# Changes to a minibinder against ribosomal RNA large subunit methyltransferase H

The target was ribosomal RNA large subunit methyltransferase H from a Rickettsiales bacterium.

Target sequence: MKLKIISIGKFSRDCPYSRIFQEYKKRISNISLIEIRSLNSKNKLSLDEKKNYEKKIIFQHFKDQERIIVLDRKGKDFSSIELSNFFQKQMLNSIQDIIFIIGGPDGLADSFFKDFESISFGKNTWPHLLIRVMLIEQIYRSLQIIEGHPYHK

Starting binder sequence: SMTEEEIEEVFREELAAIYAAAGLDDDDSGDEDDEEEGEDQVILDQRIVDAYRRYRARLEALAQ

The predicted pose of the binder on its target:
Amino acid sequence: MKLKIISIGKFSRDCPYSRIFQEYKKRISNISLIEIRSLNSKNKLSLDEKKNYEKKIIFQHFKDQERIIVLDRKGKDFSSIELSNFFQKQMLNSIQDIIFIIGGPDGLADSFFKDFESISFGKNTWPHLLIRVMLIEQIYRSLQIIEGHPYHK
Amino acid sequence: SMTEEEIEEVFREELAAIYAAAGLDDDDSGDEDDEEEGEDQVILDQRIVDAYRRYRARLEALAQ
């Protein structure tokens, strides 16, 4: 099972969010981060055109038969415990590769929420770049729990 | 001992205090452009990461 995080926007050079993200990433053997440049350049594209461009680039990273999970405030609201249970279930029962998608500050094209299962890190607005850190930490925790219980598979 | 909801509320209060001390009203949108972060943004981001580490440590202590 390979894990992929696709996120709109890039970490700034050597920022604190990137440092903590990398601490978790190096502890997970089959995970990659794909950062897609945001087109928030001034006066170039409408919001809808930007989201459609982002959608096209995101879809280029799909192969067949992946489990696609969208992280967005519009998704199903989960507590920390509920998120842990959700992630364990996806990883324990799946031989499919999993792709997690995180939109930029303006969100994702609306079609993502019609086509894919969507989850949220609770009812609160978190700092956007922190969402990536929260995600990879939950992935790491879920894998550690599964590895501690090898007979559950 | 604190509940998970109380631990989350402490984290939210720490975030609000961090933003208030920095004088920011905006959502943290992160760096979406090629612009380099200033020293003040790096300090703000480090304070947020530090608060997150405390939040995680408290949650892990609760699970024991």

All structures and outcomes described here were computed predictions, and none was measured.

## Glutamine 46 to phenylalanine and valine 49 to methionine

In the binder's second helix, Gln46 rested on target Pro16, and Val49 on Pro16, Tyr17 and Ile20. The pair of changes was predicted to weaken binding, leaving the starting design as the reference, the best design so far. No reliable placement emerged, perhaps because the larger side chains crowded this surface.

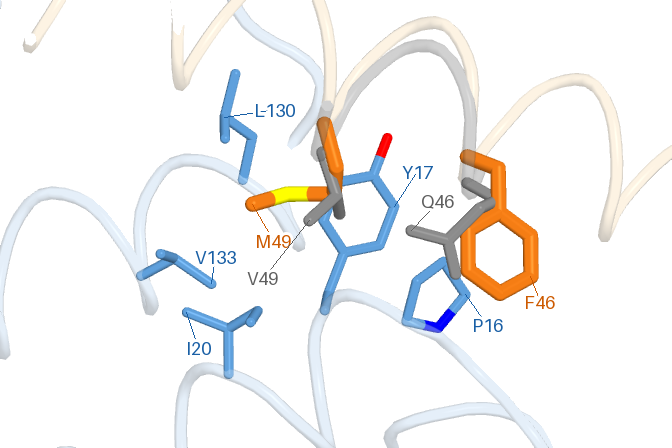
Valine 49 to methionine and glutamine 46 to phenylalanine near target Pro16, Tyr17 and Ile20, with old side chains gray, new ones orange and target residues blue. The close-ups each come from a single predicted structure, whose polar contacts are dashed; the text goes by what most predictions agree on, which may be fewer bonds.

## Leucine 15 to glutamate and glutamate 37 to glutamine

Leu15, in the binder's first helix, lay against target Trp126, while Glu37, in its loop, had no steady partner. Predicted affinity held, and the reference stayed. The binder sat differently, with Glu15 hydrogen bonding to target Tyr53 and Gln37 to Asn40, so the tie said little about the original site.

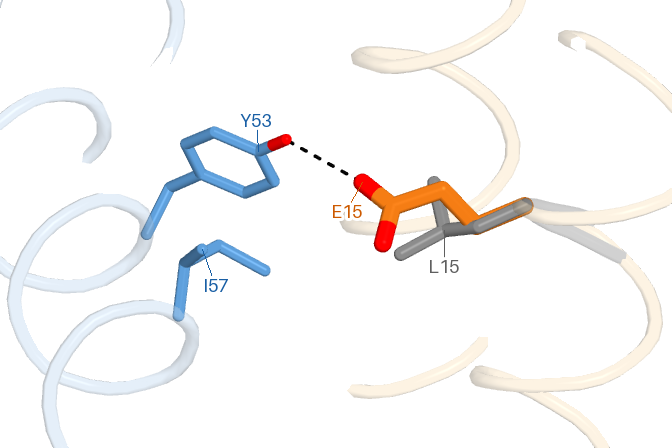
Leucine 15 to glutamate near target Tyr53 and Ile57.

## Tyrosine 19 to methionine and aspartate 45 to tryptophan

The binder's first-helix Tyr19 grazed target Pro127, and its second-helix Asp45 lay on Pro16 and Tyr17. Relative to the reference, the variant was expected to bind worse and was dropped. Its position was uncertain. Tryptophan may have been too bulky, although neither change was tested alone.

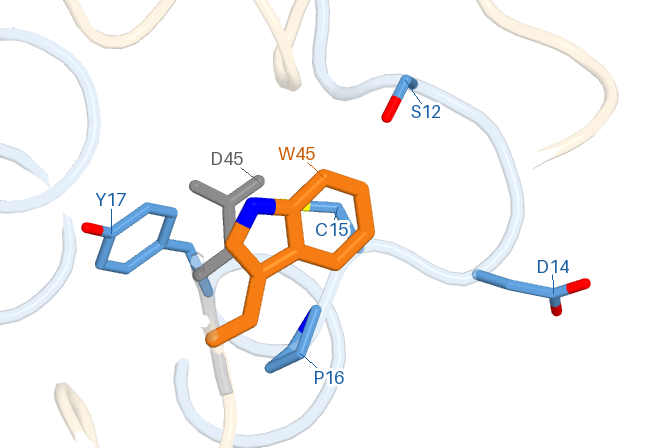
Aspartate 45 to tryptophan near target Cys15, Pro16 and Tyr17.

## Glutamate 8 to glutamine and arginine 56 to phenylalanine

The binder's first-helix Glu8 hydrogen bonded to target Asn124. Its second-helix Arg56 formed a salt bridge with Glu137, close to the like charge of Arg141. The changes were predicted to weaken binding greatly and were discarded. Without a dependable model of the complex, the cause remained unclear.

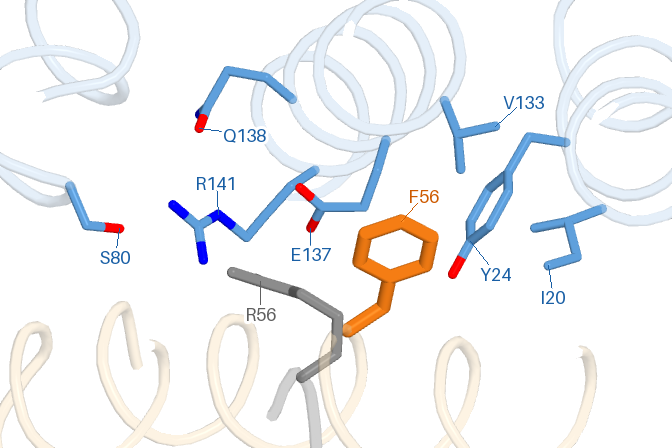
Arginine 56 to phenylalanine near target Glu137 and Arg141.

## Glutamate 4 to isoleucine and phenylalanine 11 to leucine

In the binder's first helix, Glu4 hydrogen bonded to the backbone of target Ser80 and Ile81, and Phe11 leaned on Trp126. With these changes, computed affinity fell sharply, and neither was kept. No convincing arrangement was found. Isoleucine cannot form side-chain hydrogen bonds and leucine lacks an aromatic face, so either loss could have mattered.

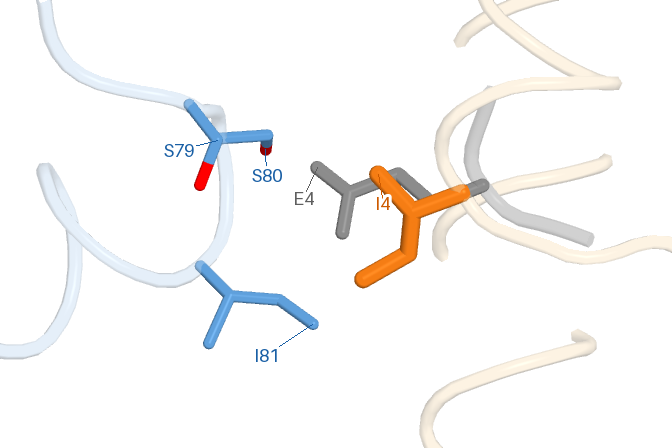
Glutamate 4 to isoleucine near target Ser79, Ser80 and Ile81.

## Serine 29 to threonine and glutamine 46 to methionine

Ser29 in the binder's loop had no regular partner, while Gln46 touched target Pro16. The variant was expected to bind about as well as the reference, which was retained. Thr29 remained free and Met46 still met Pro16, suggesting tolerance for a flexible side chain there. The binder shifted, however, parting its Glu4 from target Ile81 and its Val42 from Pro16.

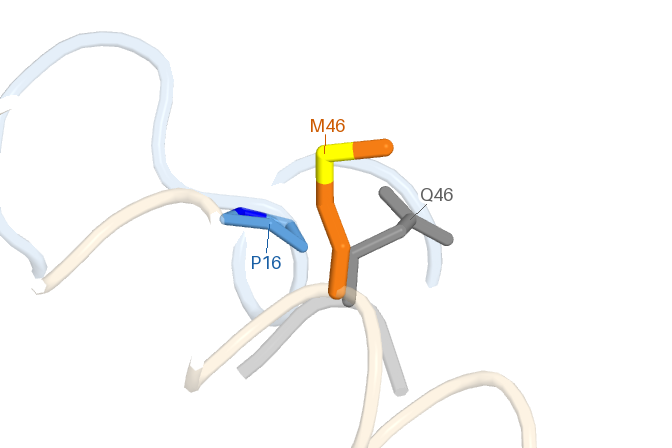
Glutamine 46 to methionine beside target Pro16.

## Valine 42 to tryptophan

Val42, in the binder's second helix, rested on target Pro16. The change was predicted to strengthen binding, and this variant became the reference. Trp42 kept that contact and hydrogen bonded to the backbone of target Asp14. Tryptophan probably suited the site by offering proline a broad ring face while also carrying a hydrogen bond donor.

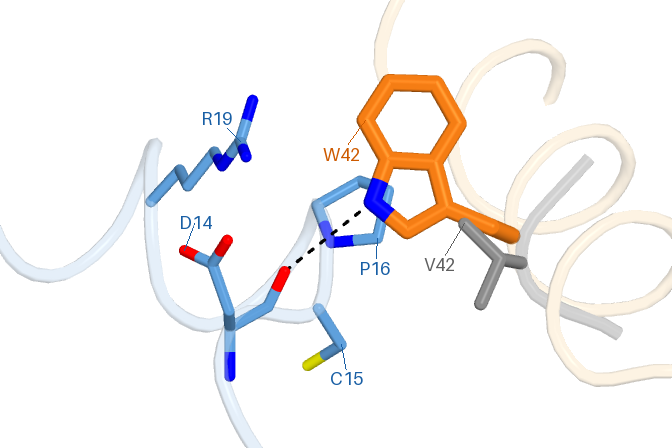
Valine 42 to tryptophan near target Asp14 and Pro16.

## Aspartate 31 to glycine and aspartate 34 to glycine

Neither of these aspartates in the binder's loop engaged the target consistently. As a result of the changes, predicted affinity rose, and both were carried forward. Gly31 stayed free, and Gly34 brushed target Lys10, Phe11 and Arg13. The backbone of binder Glu35 now hydrogen bonded to target Ser12 and Arg13, and binder Glu37 settled on Ser12. Added flexibility or reduced negative charge may have let the loop approach.

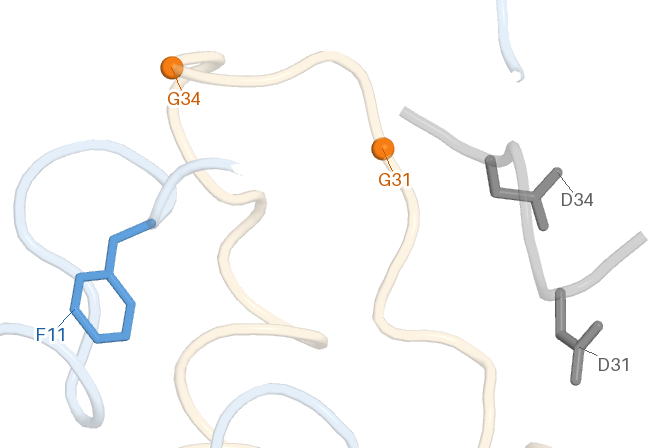
Aspartate 34 to glycine and aspartate 31 to glycine near target Phe11.

## Serine 29 to phenylalanine

The binder's loop residue Ser29 now skimmed target His128 and Leu129. Compared with the reference, the variant was expected to bind worse and was set aside. Phe29 found no lasting partner, and binder Glu35 lost its backbone bond to target Ser12. The large ring may have disturbed the loop.

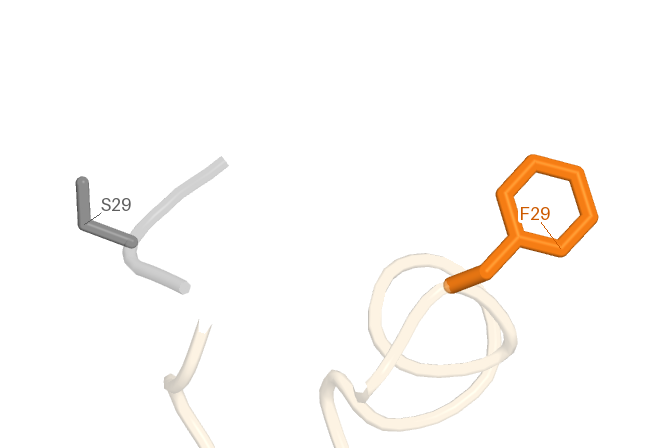
Serine 29 to phenylalanine, with no target residue close enough to be drawn.

## Phenylalanine 11 to tyrosine, aspartate 26 to glutamate, glutamate 37 to lysine and tryptophan 42 to tyrosine

Binder Phe11 touched target Trp126 and Leu130, and Trp42 engaged Asp14 and Pro16. In the binder's loop, Asp26 was free and Glu37 met target Ser12. The changes were predicted to weaken binding substantially, and none was adopted.

Tyr11 lost Leu130, Lys37 lost Ser12, and Glu26 stayed free. Tyr42 kept Pro16 but exchanged the Asp14 bond for one to target Arg19. Binder Leu15 also left target Trp126, and binder Glu35 left Arg13, so the cost was plausibly spread across both helices and the loop.

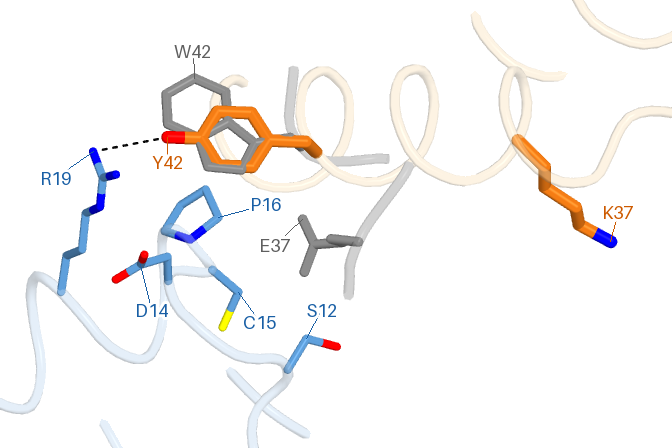
Tryptophan 42 to tyrosine and glutamate 37 to lysine near target Ser12, Asp14, Pro16 and Arg19.

## Glutamate 8 to lysine, glutamate 37 to leucine, aspartate 45 to glutamine and tyrosine 52 to phenylalanine

Binder Glu8 lay on target Trp126, Glu37 on Ser12, and Asp45 on Pro16 and Tyr17. Tyr52, in the binder's second helix, covered target Ile20, Leu130, Val133 and Met134. Computed affinity increased, and the variant became the reference.

Lys8 only skirted target Phe78 and Phe121. Leu37 and Gln45 both added Cys15, and Gln45 hydrogen bonded to the Tyr17 backbone. Phe52 exchanged Leu130 for Glu137, while binder Ile48 took up Leu130. Although binder Glu35 lost its bond to target Arg13, less charged and less polar groups probably fitted this largely hydrophobic surface better. No single change could be credited.

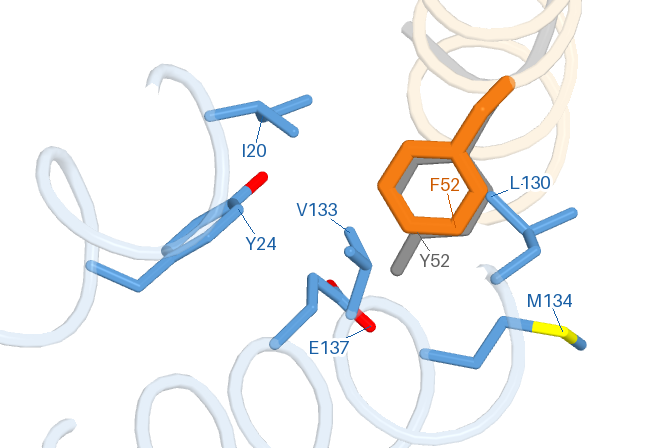
Tyrosine 52 to phenylalanine among target Ile20, Leu130, Val133, Met134 and Glu137.

## Phenylalanine 11 to glycine and serine 29 to alanine

Binder Phe11 contacted target Trp126 and Leu130, while Ser29 grazed Tyr17. Against the reference, the variant was expected to bind worse and was not kept. Gly11 lost both partners, and Ala29 just reached target His128. New salt bridges from binder Lys8 and Arg12 to target Asp77 apparently did not compensate. Glycine both removes the ring and tends to destabilize helices.

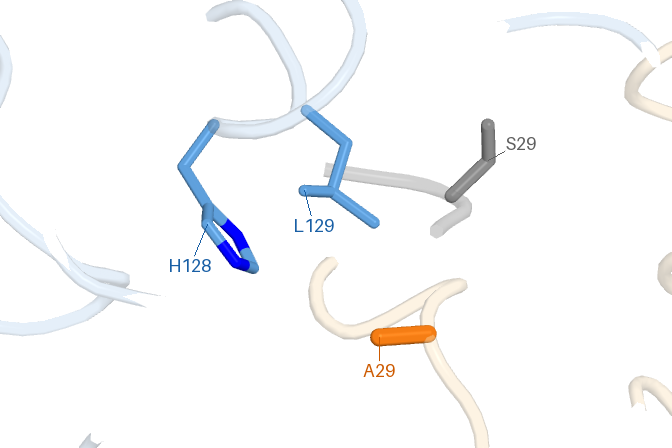
Serine 29 to alanine near target His128 and Leu129.

## Lysine 8 to leucine and glycine 30 to phenylalanine

Binder Lys8 lightly touched target Phe78 and Phe121, and Gly30, in the loop, brushed Leu129. The changes were predicted to leave binding essentially unchanged, so the reference stood. Leu8 reached target Trp126, but Phe30 still only brushed Leu129. New loop contacts with target Ser12 and Leu129 may have been offset as binder Glu4 left Ser79 and Leu37 left Cys15.

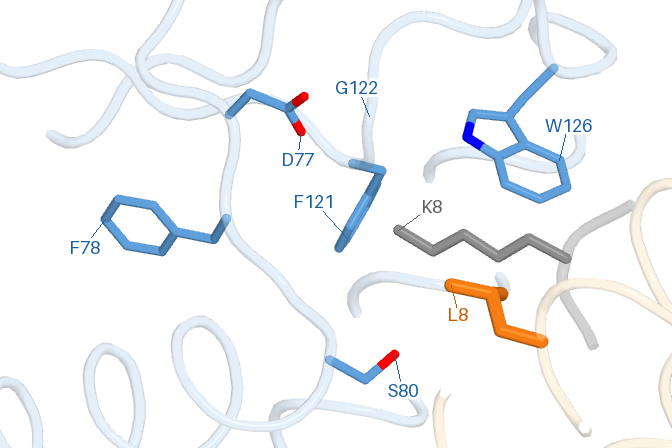
Lysine 8 to leucine near target Phe78, Phe121 and Trp126.

## Isoleucine 48 to valine and arginine 56 to leucine

In the binder's second helix, Ile48 lay on target Tyr17 and Leu130, and Arg56 formed its salt bridge with Glu137. With these changes, predicted affinity increased, giving a new reference.

Val48 kept both partners, and Leu56 rested on Glu137, so the salt bridge appeared dispensable. Leucine may have avoided repulsion from target Arg141 while being less bulky than the phenylalanine tried earlier, though its effect was not isolated. Binder Lys8 also gained target Trp126 and binder Glu32 a backbone bond to Lys10, while binder Asp33 lost its hold on Arg37 and Ser38.

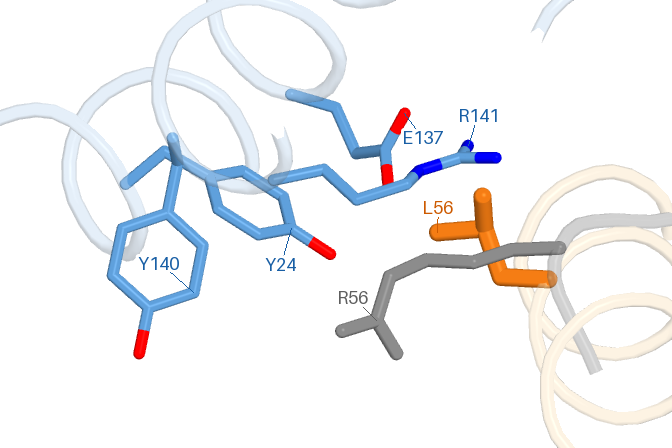
Arginine 56 to leucine near target Glu137 and Arg141.

## Arginine 12 to leucine and aspartate 26 to tyrosine

The binder's first-helix Arg12 hydrogen bonded to target Asn124, while Asp26 was unengaged. The variant was expected to match the reference and did not replace it. Leu12 lay on Asn124 and Trp126, and Tyr26 on target Thr125, Trp126 and Pro127. This packing perhaps only balanced the lost hydrogen bond and the departure of binder Leu15 from Pro127.

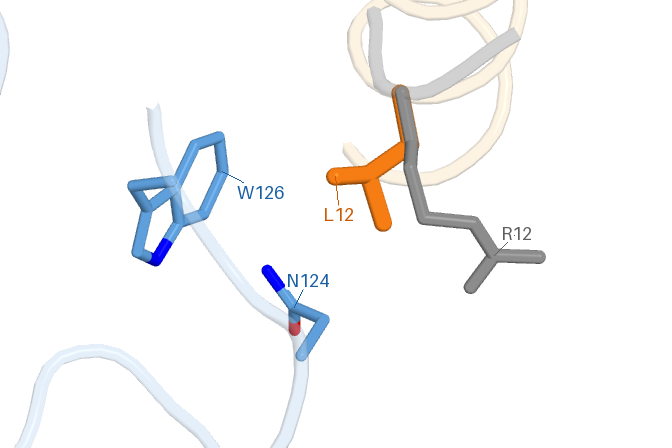
Arginine 12 to leucine beside target Asn124 and Trp126.

## Arginine 12 to leucine and glycine 30 to isoleucine

In the reference, binder Arg12 bonded to target Asn124 and Gly30 skimmed Leu129. These changes were predicted to make little difference to binding and were not retained. Leu12 again met Asn124 and Trp126, suggesting that packing could substitute for the bond, while Ile30 added no firm contact. Binder Asp33 gained a bond to target Ser38 as binder Glu32 lost its bond to Lys10.

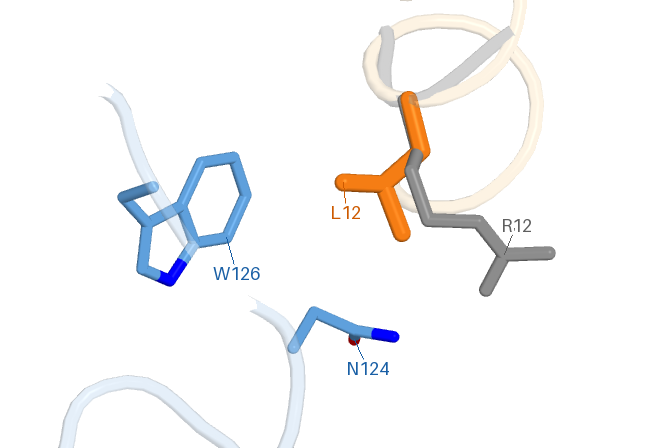
Arginine 12 to leucine near target Asn124 and Trp126.

## Arginine 12 to alanine, leucine 15 to phenylalanine, glutamate 32 to arginine and phenylalanine 52 to methionine

Binder Arg12 held target Asn124, Leu15 touched Trp126 and Pro127, and Phe52 covered Ile20, Val133, Met134 and Glu137. Glu32, in the binder's loop, bonded to the target's Lys10 backbone and lay on Pro105 and His128. Computed affinity decreased, and the reference was retained.

Phe15 added Leu130, but Ala12 scarcely reached the target, Arg32 disengaged, and Met52 kept only Val133 and Met134. The combined losses probably outweighed the gain.

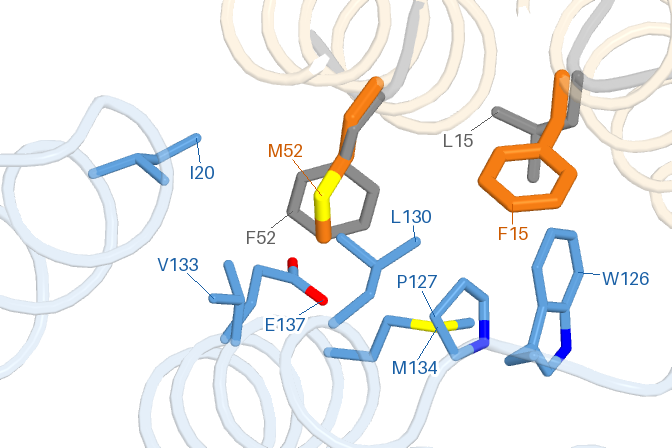
Phenylalanine 52 to methionine and leucine 15 to phenylalanine near target Ile20, Trp126, Leu130, Val133 and Met134.

## Glutamate 32 to methionine, aspartate 33 to glutamate, glutamate 35 to lysine and leucine 59 to glutamine

In the binder's loop, Glu32 engaged target Lys10, Pro105 and His128, Asp33 grazed Lys10, Arg37 and Ser38, and Glu35 bonded through its backbone to Ser12. Leu59, in the second helix, brushed target Arg141. Relative to the reference, the variant was expected to bind worse and was dropped.

Met32 moved to target Gly9 and Leu129, and Glu33 took over the Lys10 bond and formed a salt bridge with Arg37. Lys35 disengaged, while Gln59 remained peripheral. The binder shifted, drawing its Lys8 and Phe11 off target Trp126, which may have cost more than the new contacts returned.

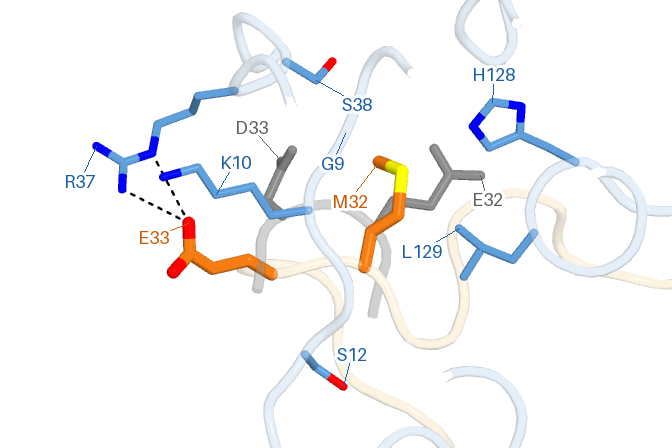
Glutamate 32 to methionine and aspartate 33 to glutamate near target Gly9, Lys10, Arg37 and Leu129.

## The resulting design and what the predictions favored

The best design was the reference established by isoleucine 48 to valine and arginine 56 to leucine. It also carried Lys8, Gly31, Gly34, Leu37, Trp42, Gln45 and Phe52. Its interface was modelled with confidence, and it was predicted to bind far better than the starting design.

Final binder sequence: SMTEEEIKEVFREELAAIYAAAGLDDDDSGGEDGEELGEDQWILQQRVVDAFRRYLARLEALAQ

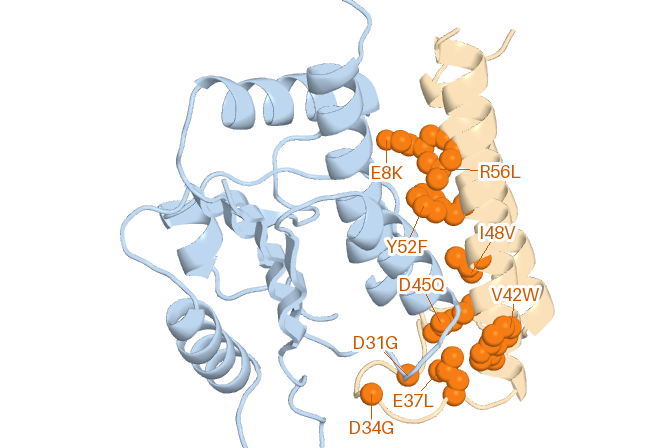
The final complex, with the target pale blue, the binder pale orange and side chains that differ from the start as orange spheres.

The predictions favored a mostly hydrophobic second helix against the target's Pro16, Tyr17, Ile20, Leu130, Val133 and Met134. On the binder, this meant tryptophan at 42, the only gain traced to a single change, with glutamine at 45, compact valines at 48 and 49, phenylalanine at 52 and leucine at 56. Binder Arg53 kept a salt bridge to target Glu23.

In the first helix, they favored retaining Phe11 and Leu15 against target Trp126, and Glu4 as a hydrogen bond acceptor for the Ser80 backbone. Binder positions 8 and 12 tolerated either a long basic side chain or leucine. In the loop, they favored glycines at 31 and 34, Leu37 beside target Cys15, and backbone bonds to target Lys10 and Ser12.

A large ring at binder position 29 was disfavored on its own. Variants that replaced Phe11, put aromatic rings at 45, 46 or 56, or put positive charges at 32, 35 or 37 also had weaker predicted binding, although each carried other changes that may have contributed.